An exposed helix poses an awkward chemical problem for a binder. Greasy side chains sit right beside charged and polar ones, so a partner has to cover the former without stripping water from the latter and leaving them unpaired. The site here, a helix and the loop and strand that follow it, belongs to the CRISPR-associated endonuclease Cas2 from Fusobacterium. All structures and binding outcomes below were predicted by computation, and none was measured in an experiment.

The target sequence: MKYIISYDISNNIKRKEFSIFLISNNFIRIQKSIFLGEIKKEFLLEKTLIFNSFLNNKNDSLFICPLCCEDLYKSYFLGKTFDLDNFDSFKQFILF

The starting design, a 64-residue minibinder with two helices: DEDGFDVDIKDLSEEDKSMIRGLVRSKAAEIRRMRERGASEEDIRRVIRQYRRNIERAVEVLRQ

Predicted structure:
């Protein structure tokens, strides 16, 4: 299953650690604090406890949204791009 | 590193170097586990290439 993960983490050290954690799990950066990746649902649930350790409950937030292949294929960017080649590769694995 | 995760981090702060060293160690351990489970050499090479790209991206994030 493909997911978009968006975060707002106030602590600079924890924010860097979270971004490195997402990259290490094969997520690609599509905006400053927005990552796209493919992961099994059961593995994502297991990782939820780890994700929570990066958050200050008062000031921080984490948004996790499942994304179907059709909606990803129809998506596009305007303006500055991150990891554009990888994003296009992600779209190329949509067999519709 | 014995798994070929050679990356230039001289320009990073000591804190950021520590994060990258931790990532490298974690990925090397995953490669060792793959070998212990009998993964093919082709699969191991593919995963090493993926992990190297991930480490390079992490370094780039820290340089921003």
């Amino acid at each position: 299953m493909k997911y978009i993960i968006s975060y707002d983490i106030s602590n600079n050290i924890k924010r860097k650690e979270f971004s490195i954690f997402l990259i290490s799990n094969n997520f690609i950066r599509i905006q400053k604090s927005i990552f796209l990746g493919e992961i099994k649902k059961e593995f994502l649930l297991e990782k939820t406890l780890i994700f929570n350790s990066f958050l200050n409950n008062k000031n921080d937030s984490l948004f996790i949204c499942p994304l179907c292949c059709e909606d990803l294929y129809k998506s596009y960017f305007l303006g500055k791009t991150f990891d554009l080649d990888n994003f296009d590769s992600f779209k190329q694995f949509i067999l519709f | 590193d014995e798994d070929g995760f050679d990356v230039d981090i001289k320009d990073l702060s000591e804190e950021d170097k520590s994060m990258i060293r931790g990532l490298v160690r974690s990925k090397a351990a995953e490669i060792r586990r793959m070998r212990e489970r009998g993964a093919s050499e082709e699969d191991i090479r593919r995963v090493i290439r993926q992990y190297r790209r991930n480490i390079e991206r992490a370094v780039e994030v820290l340089r921003q």

The starting design had no reliably predicted position on the target. At each step, a script chose a few edits and applied them to the running best.

The first step, K27L/L62V/Q64R, ranked worse than the start. It removed a charge from the binder's first helix, shortened a hydrophobic side chain on the second and added a charge at the tail. Neither design settled into a dependable pose, so contacts could not explain the difference, and the edits were dropped.

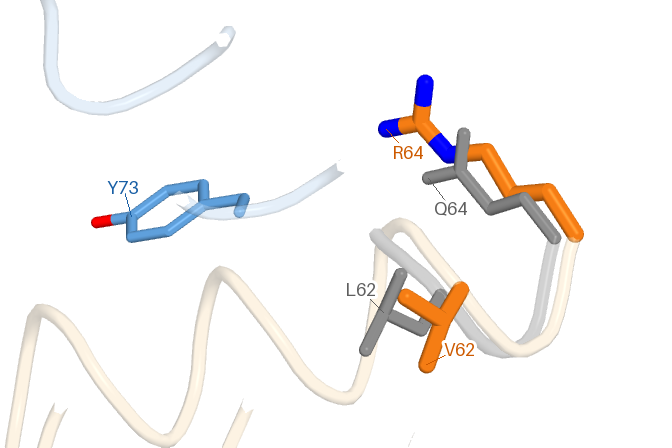
L62V and Q64R near target Tyr73, with the earlier binder overlaid on the new pose, old side chains in gray, new ones in orange and target residues in blue. Throughout, dashed lines are the polar contacts of just the one model drawn; a bond that most other predictions lack is treated as absent in the text.

With E15Y/N54S/A58Y in step two, predicted binding was reduced. Each helix received a tyrosine, whose broad ring can cover hydrophobic surface, but the binder's placement remained too uncertain to interpret. The starting design stayed the running best.

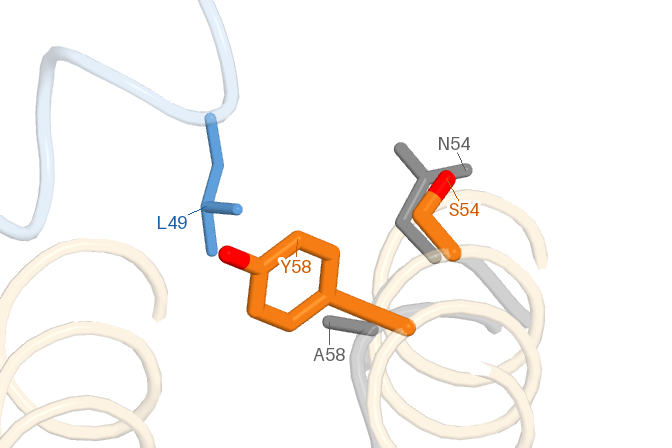
A58Y and N54S near target Leu49, with the earlier binder overlaid on the new pose.

Step three, K27R/V61F, brought a large predicted gain. The binder now took up a well-defined position. Its Phe61, near the end of the second helix, lay against target Ser19, Ile20, Ile23 and Arg29, while its Arg27, on the first helix, hydrogen-bonded to the backbone and side chain of target Ser24.

A phenyl ring reaches farther than valine and offers a flat face to isoleucines and to the hydrocarbon stem of an arginine. The forked tip of binder Arg27, meanwhile, could serve neighboring oxygens at once. Either might have helped, and this step could not separate them. Both edits were carried forward.

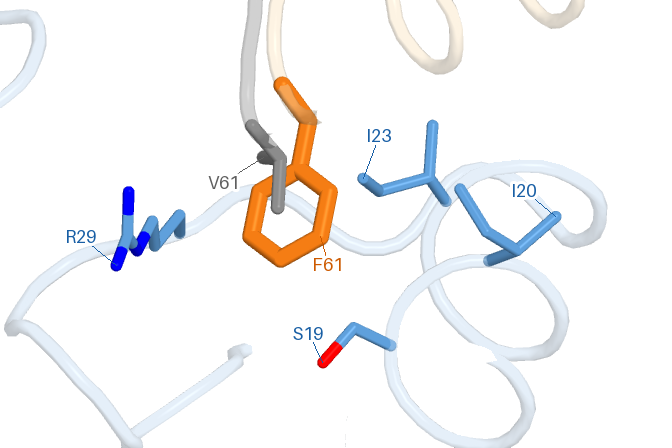
V61F with target Ser19, Ile20, Ile23 and Arg29.

K10S/R27K/F61L, in step four, ranked far worse than the running best. Binder Leu61 still met target Ser19, Ile23 and Arg29 but no longer Ile20, and binder Lys27 kept the hydrogen bond to the backbone of target Ser24 while losing the one to its hydroxyl. Binder position 10, in a loop, made no lasting contact in either form. Elsewhere, binder Leu23 and Gln50 lost packing while Met19 and Asn54 gained some, suggesting that the interface had shifted. No single edit could be blamed.

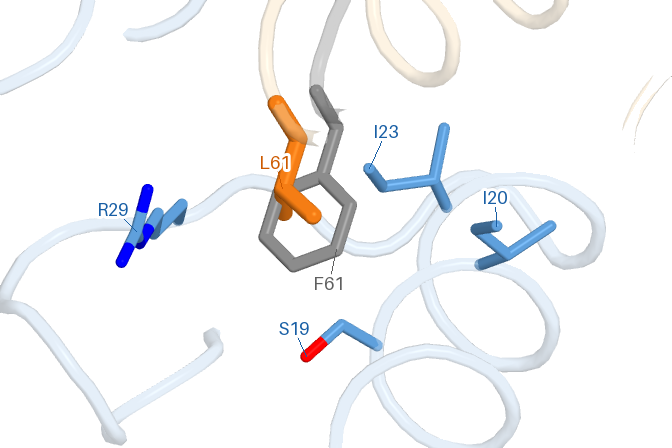
F61L with target Ser19, Ile20, Ile23 and Arg29.

Step five introduced D16W/R57Y/F61W and produced a large predicted loss. In the running best, binder Asp16 formed a salt bridge with target Lys16, and binder Arg57 donated hydrogen bonds to the backbone of target Ile23 and Phe27. Aromatic replacements offered neither the negative charge nor the arginine's array of donors, and tryptophan may have been too bulky at binder position 61. The variant could no longer be placed with confidence.

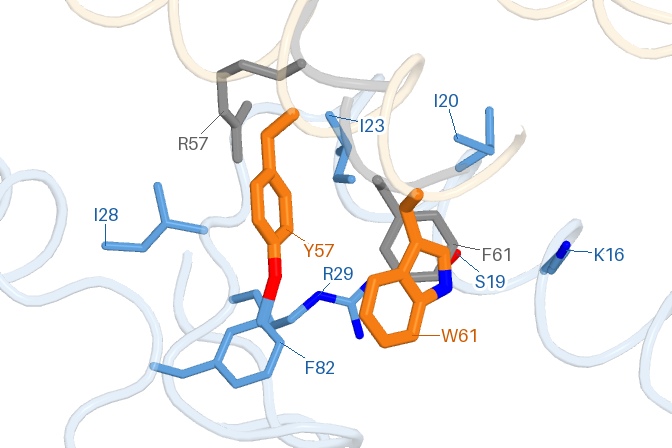
F61W and R57Y among target residues including Ser19, Ile20, Ile23, Ile28 and Arg29.

Predicted binding was sharply reduced by Q50T/L62G in step six. Binder Gln50 had touched and hydrogen-bonded to target Asn26, and binder Leu62 had rested on target Lys16 and Ile20. Threonine has less reach than glutamine, while glycine offers no side chain and tends to loosen helices. Weakening both ends of the second helix's contact strip may explain why no reliable pose remained.

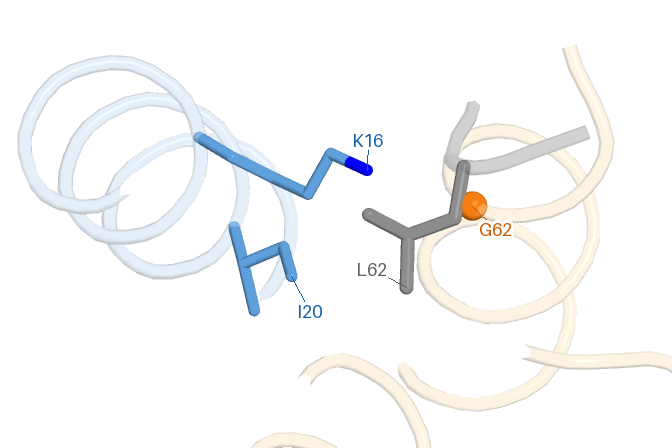
L62G with target Lys16 and Ile20.

In step seven, E15V/M19T/Q50G ranked worse. Binder Met19 had stretched across target Ile13, Lys16 and Glu17, whereas the shorter threonine touched Ile20 instead. Binder position 15 lost its contact with target Ile13, and position 50 lost its hold on target Asn26. All three edits shortened side chains and introduced residues less suited to a helix, so lost reach and lost stability were both plausible causes.

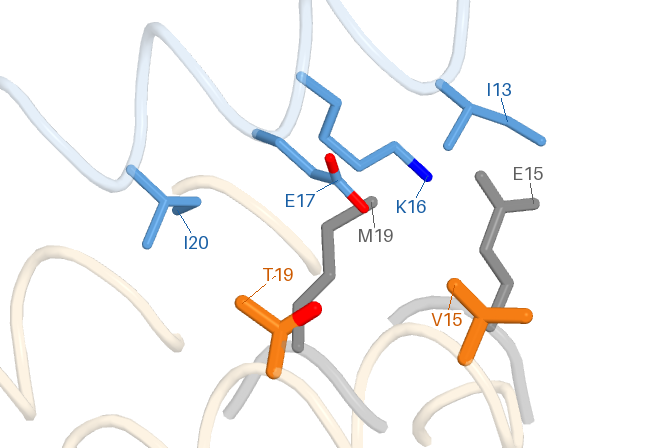
M19T and E15V with target Ile13, Lys16, Glu17 and Ile20.

The eighth step, F61L/Q64G, gave a large predicted loss. Binder Leu61 again reached target Ser19, Ile23 and Arg29 without Ile20, and binder Leu23 again came away from target Ser24 as Met19 and Asn54 found new contacts. The binder's terminal Gln64 had only grazed target Arg29. With binder Arg27 unchanged this time, losing the ring was the likelier cause, although the glycine could have contributed. Hydrophobicity alone seemed insufficient at position 61.

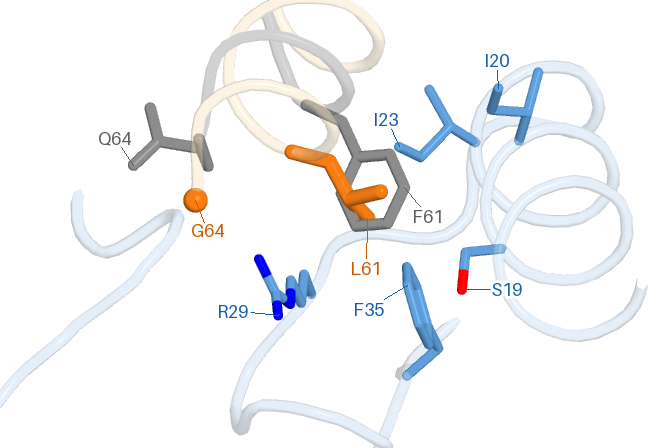
F61L and Q64G with target Ser19, Ile20, Ile23, Arg29 and Phe35.

R27Y/Q50I/R57T followed in step nine and ranked far worse. Binder Thr57 still touched target Ile23 but made none of the arginine's backbone hydrogen bonds. Binder Ile50 merely brushed target Asn26, and binder Tyr27 bonded to the backbone of target Ser24 but not its hydroxyl. The side chains stayed near their partners while much of the hydrogen bonding disappeared, which suggested that this end of the site needed polar partners.

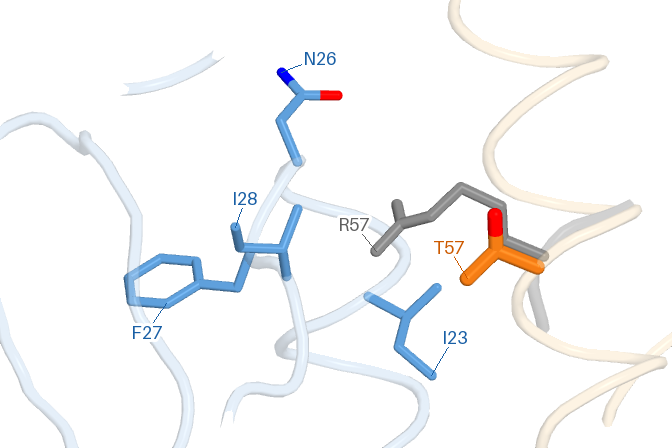
R57T with target Ile23, Asn26, Phe27 and Ile28.

Step ten tried E15M/M19W/F61Q, and predicted binding was greatly reduced. The original binder residues had covered target surface from Ile13 to Arg29, and the variant had no trustworthy pose. Glutamine put a polar amide where a ring had met isoleucines, and tryptophan replaced a flexible methionine with rigid bulk. Either could have spoiled the fit, and the effect of E15M could not be separated from theirs.

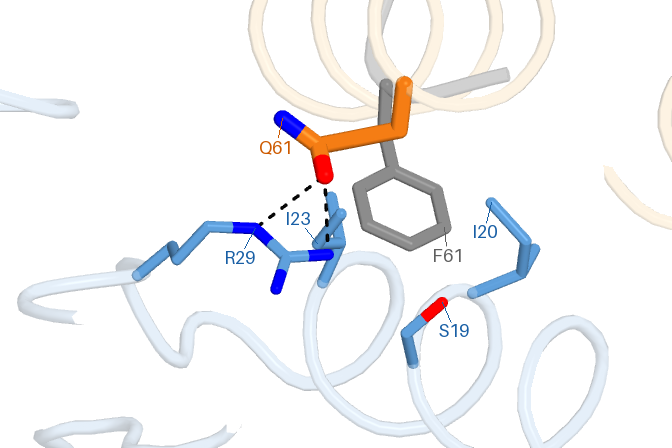
F61Q with target Ser19, Ile20, Ile23 and Arg29.

After E15N/R27K/F61Y in step eleven, predicted binding was essentially unchanged. Binder Tyr61 lay against target Lys16, Ser19, Ile23 and Arg29 and added a hydrogen bond to Ser19. Binder Lys27 bonded only to the backbone of target Ser24, and binder Asn15 hardly reached target Ile13.

Step four had also contained R27K, with leucine at position 61, so the contrast pointed to the value of a six-membered aromatic ring. Tyrosine, like leucine, missed target Ile20, making ring shape a better explanation than that particular contact. The design from step three remained the running best.

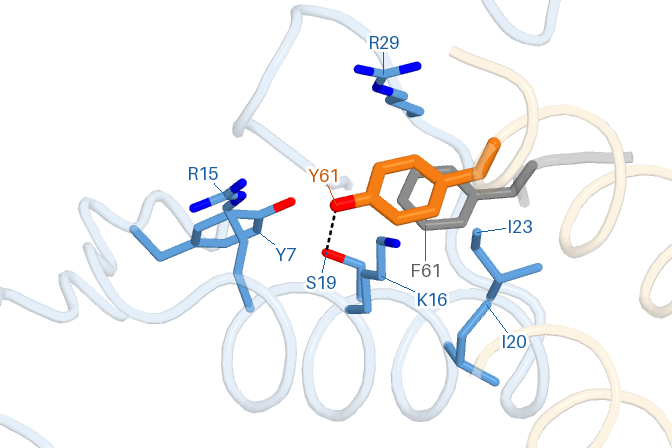
F61Y among target residues including Lys16, Ser19, Ile20, Ile23 and Arg29.

Step twelve, A58V/F61R, led to a large predicted loss. The binder's small Ala58 had sat directly against target Ile20, where a branched valine may have been crowded. Arginine at binder position 61 would have brought a positive charge to a largely hydrophobic patch beside target Arg29. Both explanations were tentative, since the variant's position was uncertain.

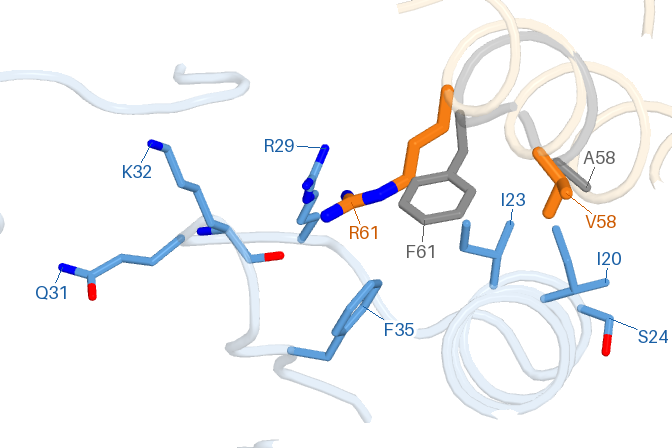
F61R and A58V overlaid on the earlier design's pose, near target residues including Ile20, Ile23, Ser24 and Arg29.

With D16E/G22R/E41R in step thirteen, predicted binding improved. Binder Gly22, on the first helix, had made no lasting contact, but Arg22 formed a salt bridge with target Glu17. Binder Glu16 preserved the aspartate's salt bridge to target Lys16, and binder position 41, on the second helix, stayed out of the interface. Binder Phe61 lost its contact with target Ile20.

The new charge pair was an appealing explanation, and replacing glycine may also have steadied the helix, but no edit was tested alone. All three entered the running best.

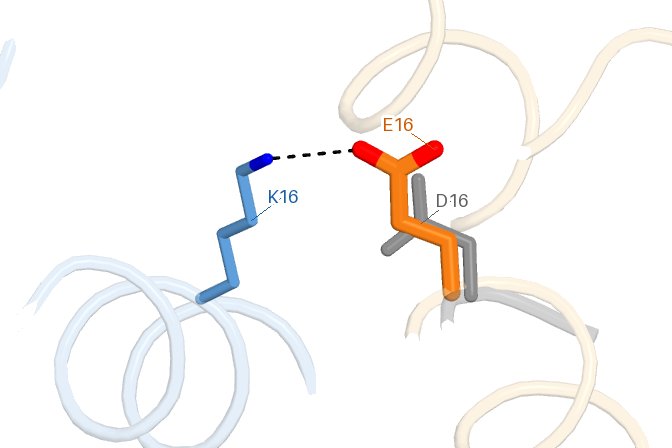
D16E with target Lys16.

Step fourteen, E16S/A58F/L62M, ranked far worse than that design. Serine removed the charge that had paired with target Lys16, and methionine replaced the leucine lying on target Lys16 and Ile20. Phenylalanine demanded much more room than binder Ala58 had occupied against target Ile20. As in step twelve, enlarging position 58 coincided with the loss of a dependable pose, consistent with a tight fit there.

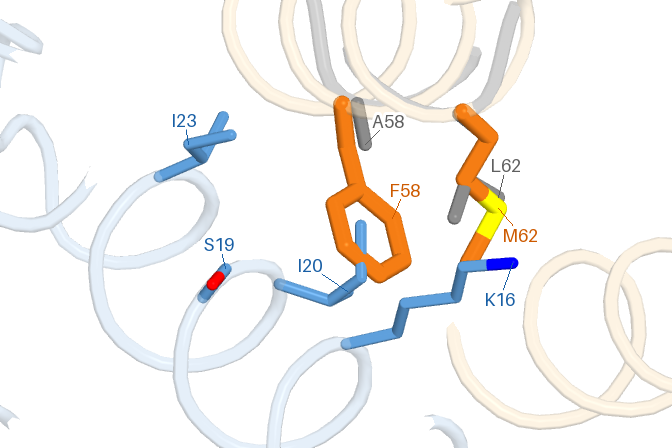
A58F and L62M overlaid on the earlier design's pose, with target Lys16, Ser19, Ile20 and Ile23.

S26E/R35K, in step fifteen, left predicted binding about the same. Both positions lay on the binder's first helix, and neither engaged the target consistently before or after, which fitted the neutral result. The edits were not kept.

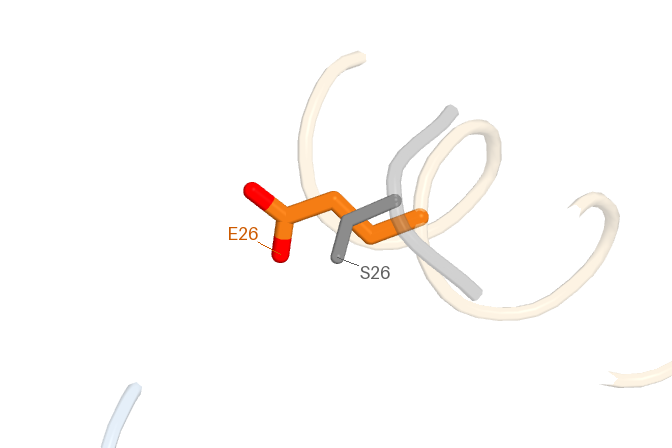
S26E on the binder, with no target residue near enough to be drawn.

In step sixteen, R33E/Y51F/E56N yielded a predicted loss. Binder positions 33 and 56 stayed clear of the target, and Phe51 only skimmed target Ser24. Elsewhere, binder Met19, Leu23 and Phe61 gained contact with target Ile20, while binder Arg27 lost its hydrogen bond to the side chain of target Ser24. That bond had also vanished in step eleven with no net cost, so the contacts did not clearly explain this outcome.

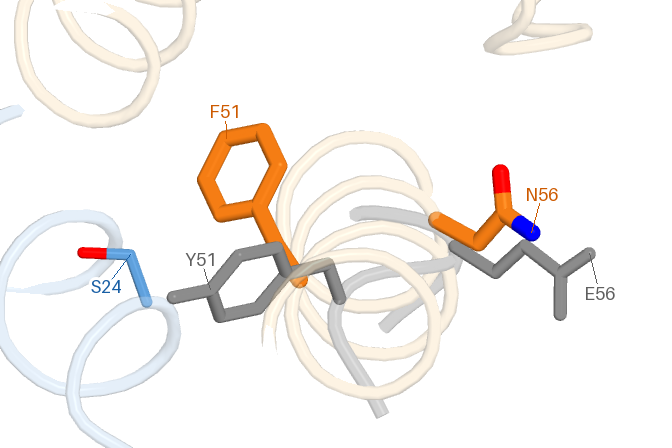
Y51F and E56N with target Ser24.

The best design overall was the one from step thirteen. It carried D16E/G22R/K27R/E41R/V61F, ranked far better than the start and had a confidently predicted interface.

Its sequence: DEDGFDVDIKDLSEEEKSMIRRLVRSRAAEIRRMRERGASREDIRRVIRQYRRNIERAVEFLRQ

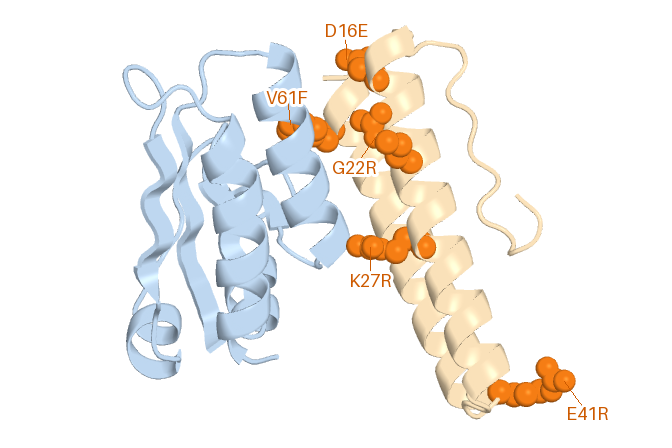
The final complex, with the target in pale blue, the binder in pale orange and the side chains that differ from the start as orange spheres.

For this target, the predictions favored a hydrophobic center built around a six-membered aromatic ring at binder position 61, either phenylalanine or apparently tyrosine, against target Lys16, Ser19, Ile23 and Arg29. Beside it, a small Ala58 and an aliphatic Leu62 on the binder covered target Ile20. On the first helix, the long side chains of binder Glu15 and Met19 lay over target Ile13, and binder Leu23 met target Ser24.

Around that center, they favored matched polar partners: an acid at binder position 16 for target Lys16, arginine at 22 for target Glu17, and a long, positively charged donor at 27 for target Ser24. The amides of binder Gln50 and Asn54 served target Asn26, and binder Gln64 hydrogen-bonded to target Arg29. Binder Arg57 reached the backbone of target Phe27 and the charge of target Asp83.

Because the edits always came in groups, the warnings are inferences. The predictions argued against non-aromatic side chains or tryptophan at binder position 61, extra bulk at 58, glycine along the contact face, and giving up the hydrogen-bonding reach of positions 50 and 57.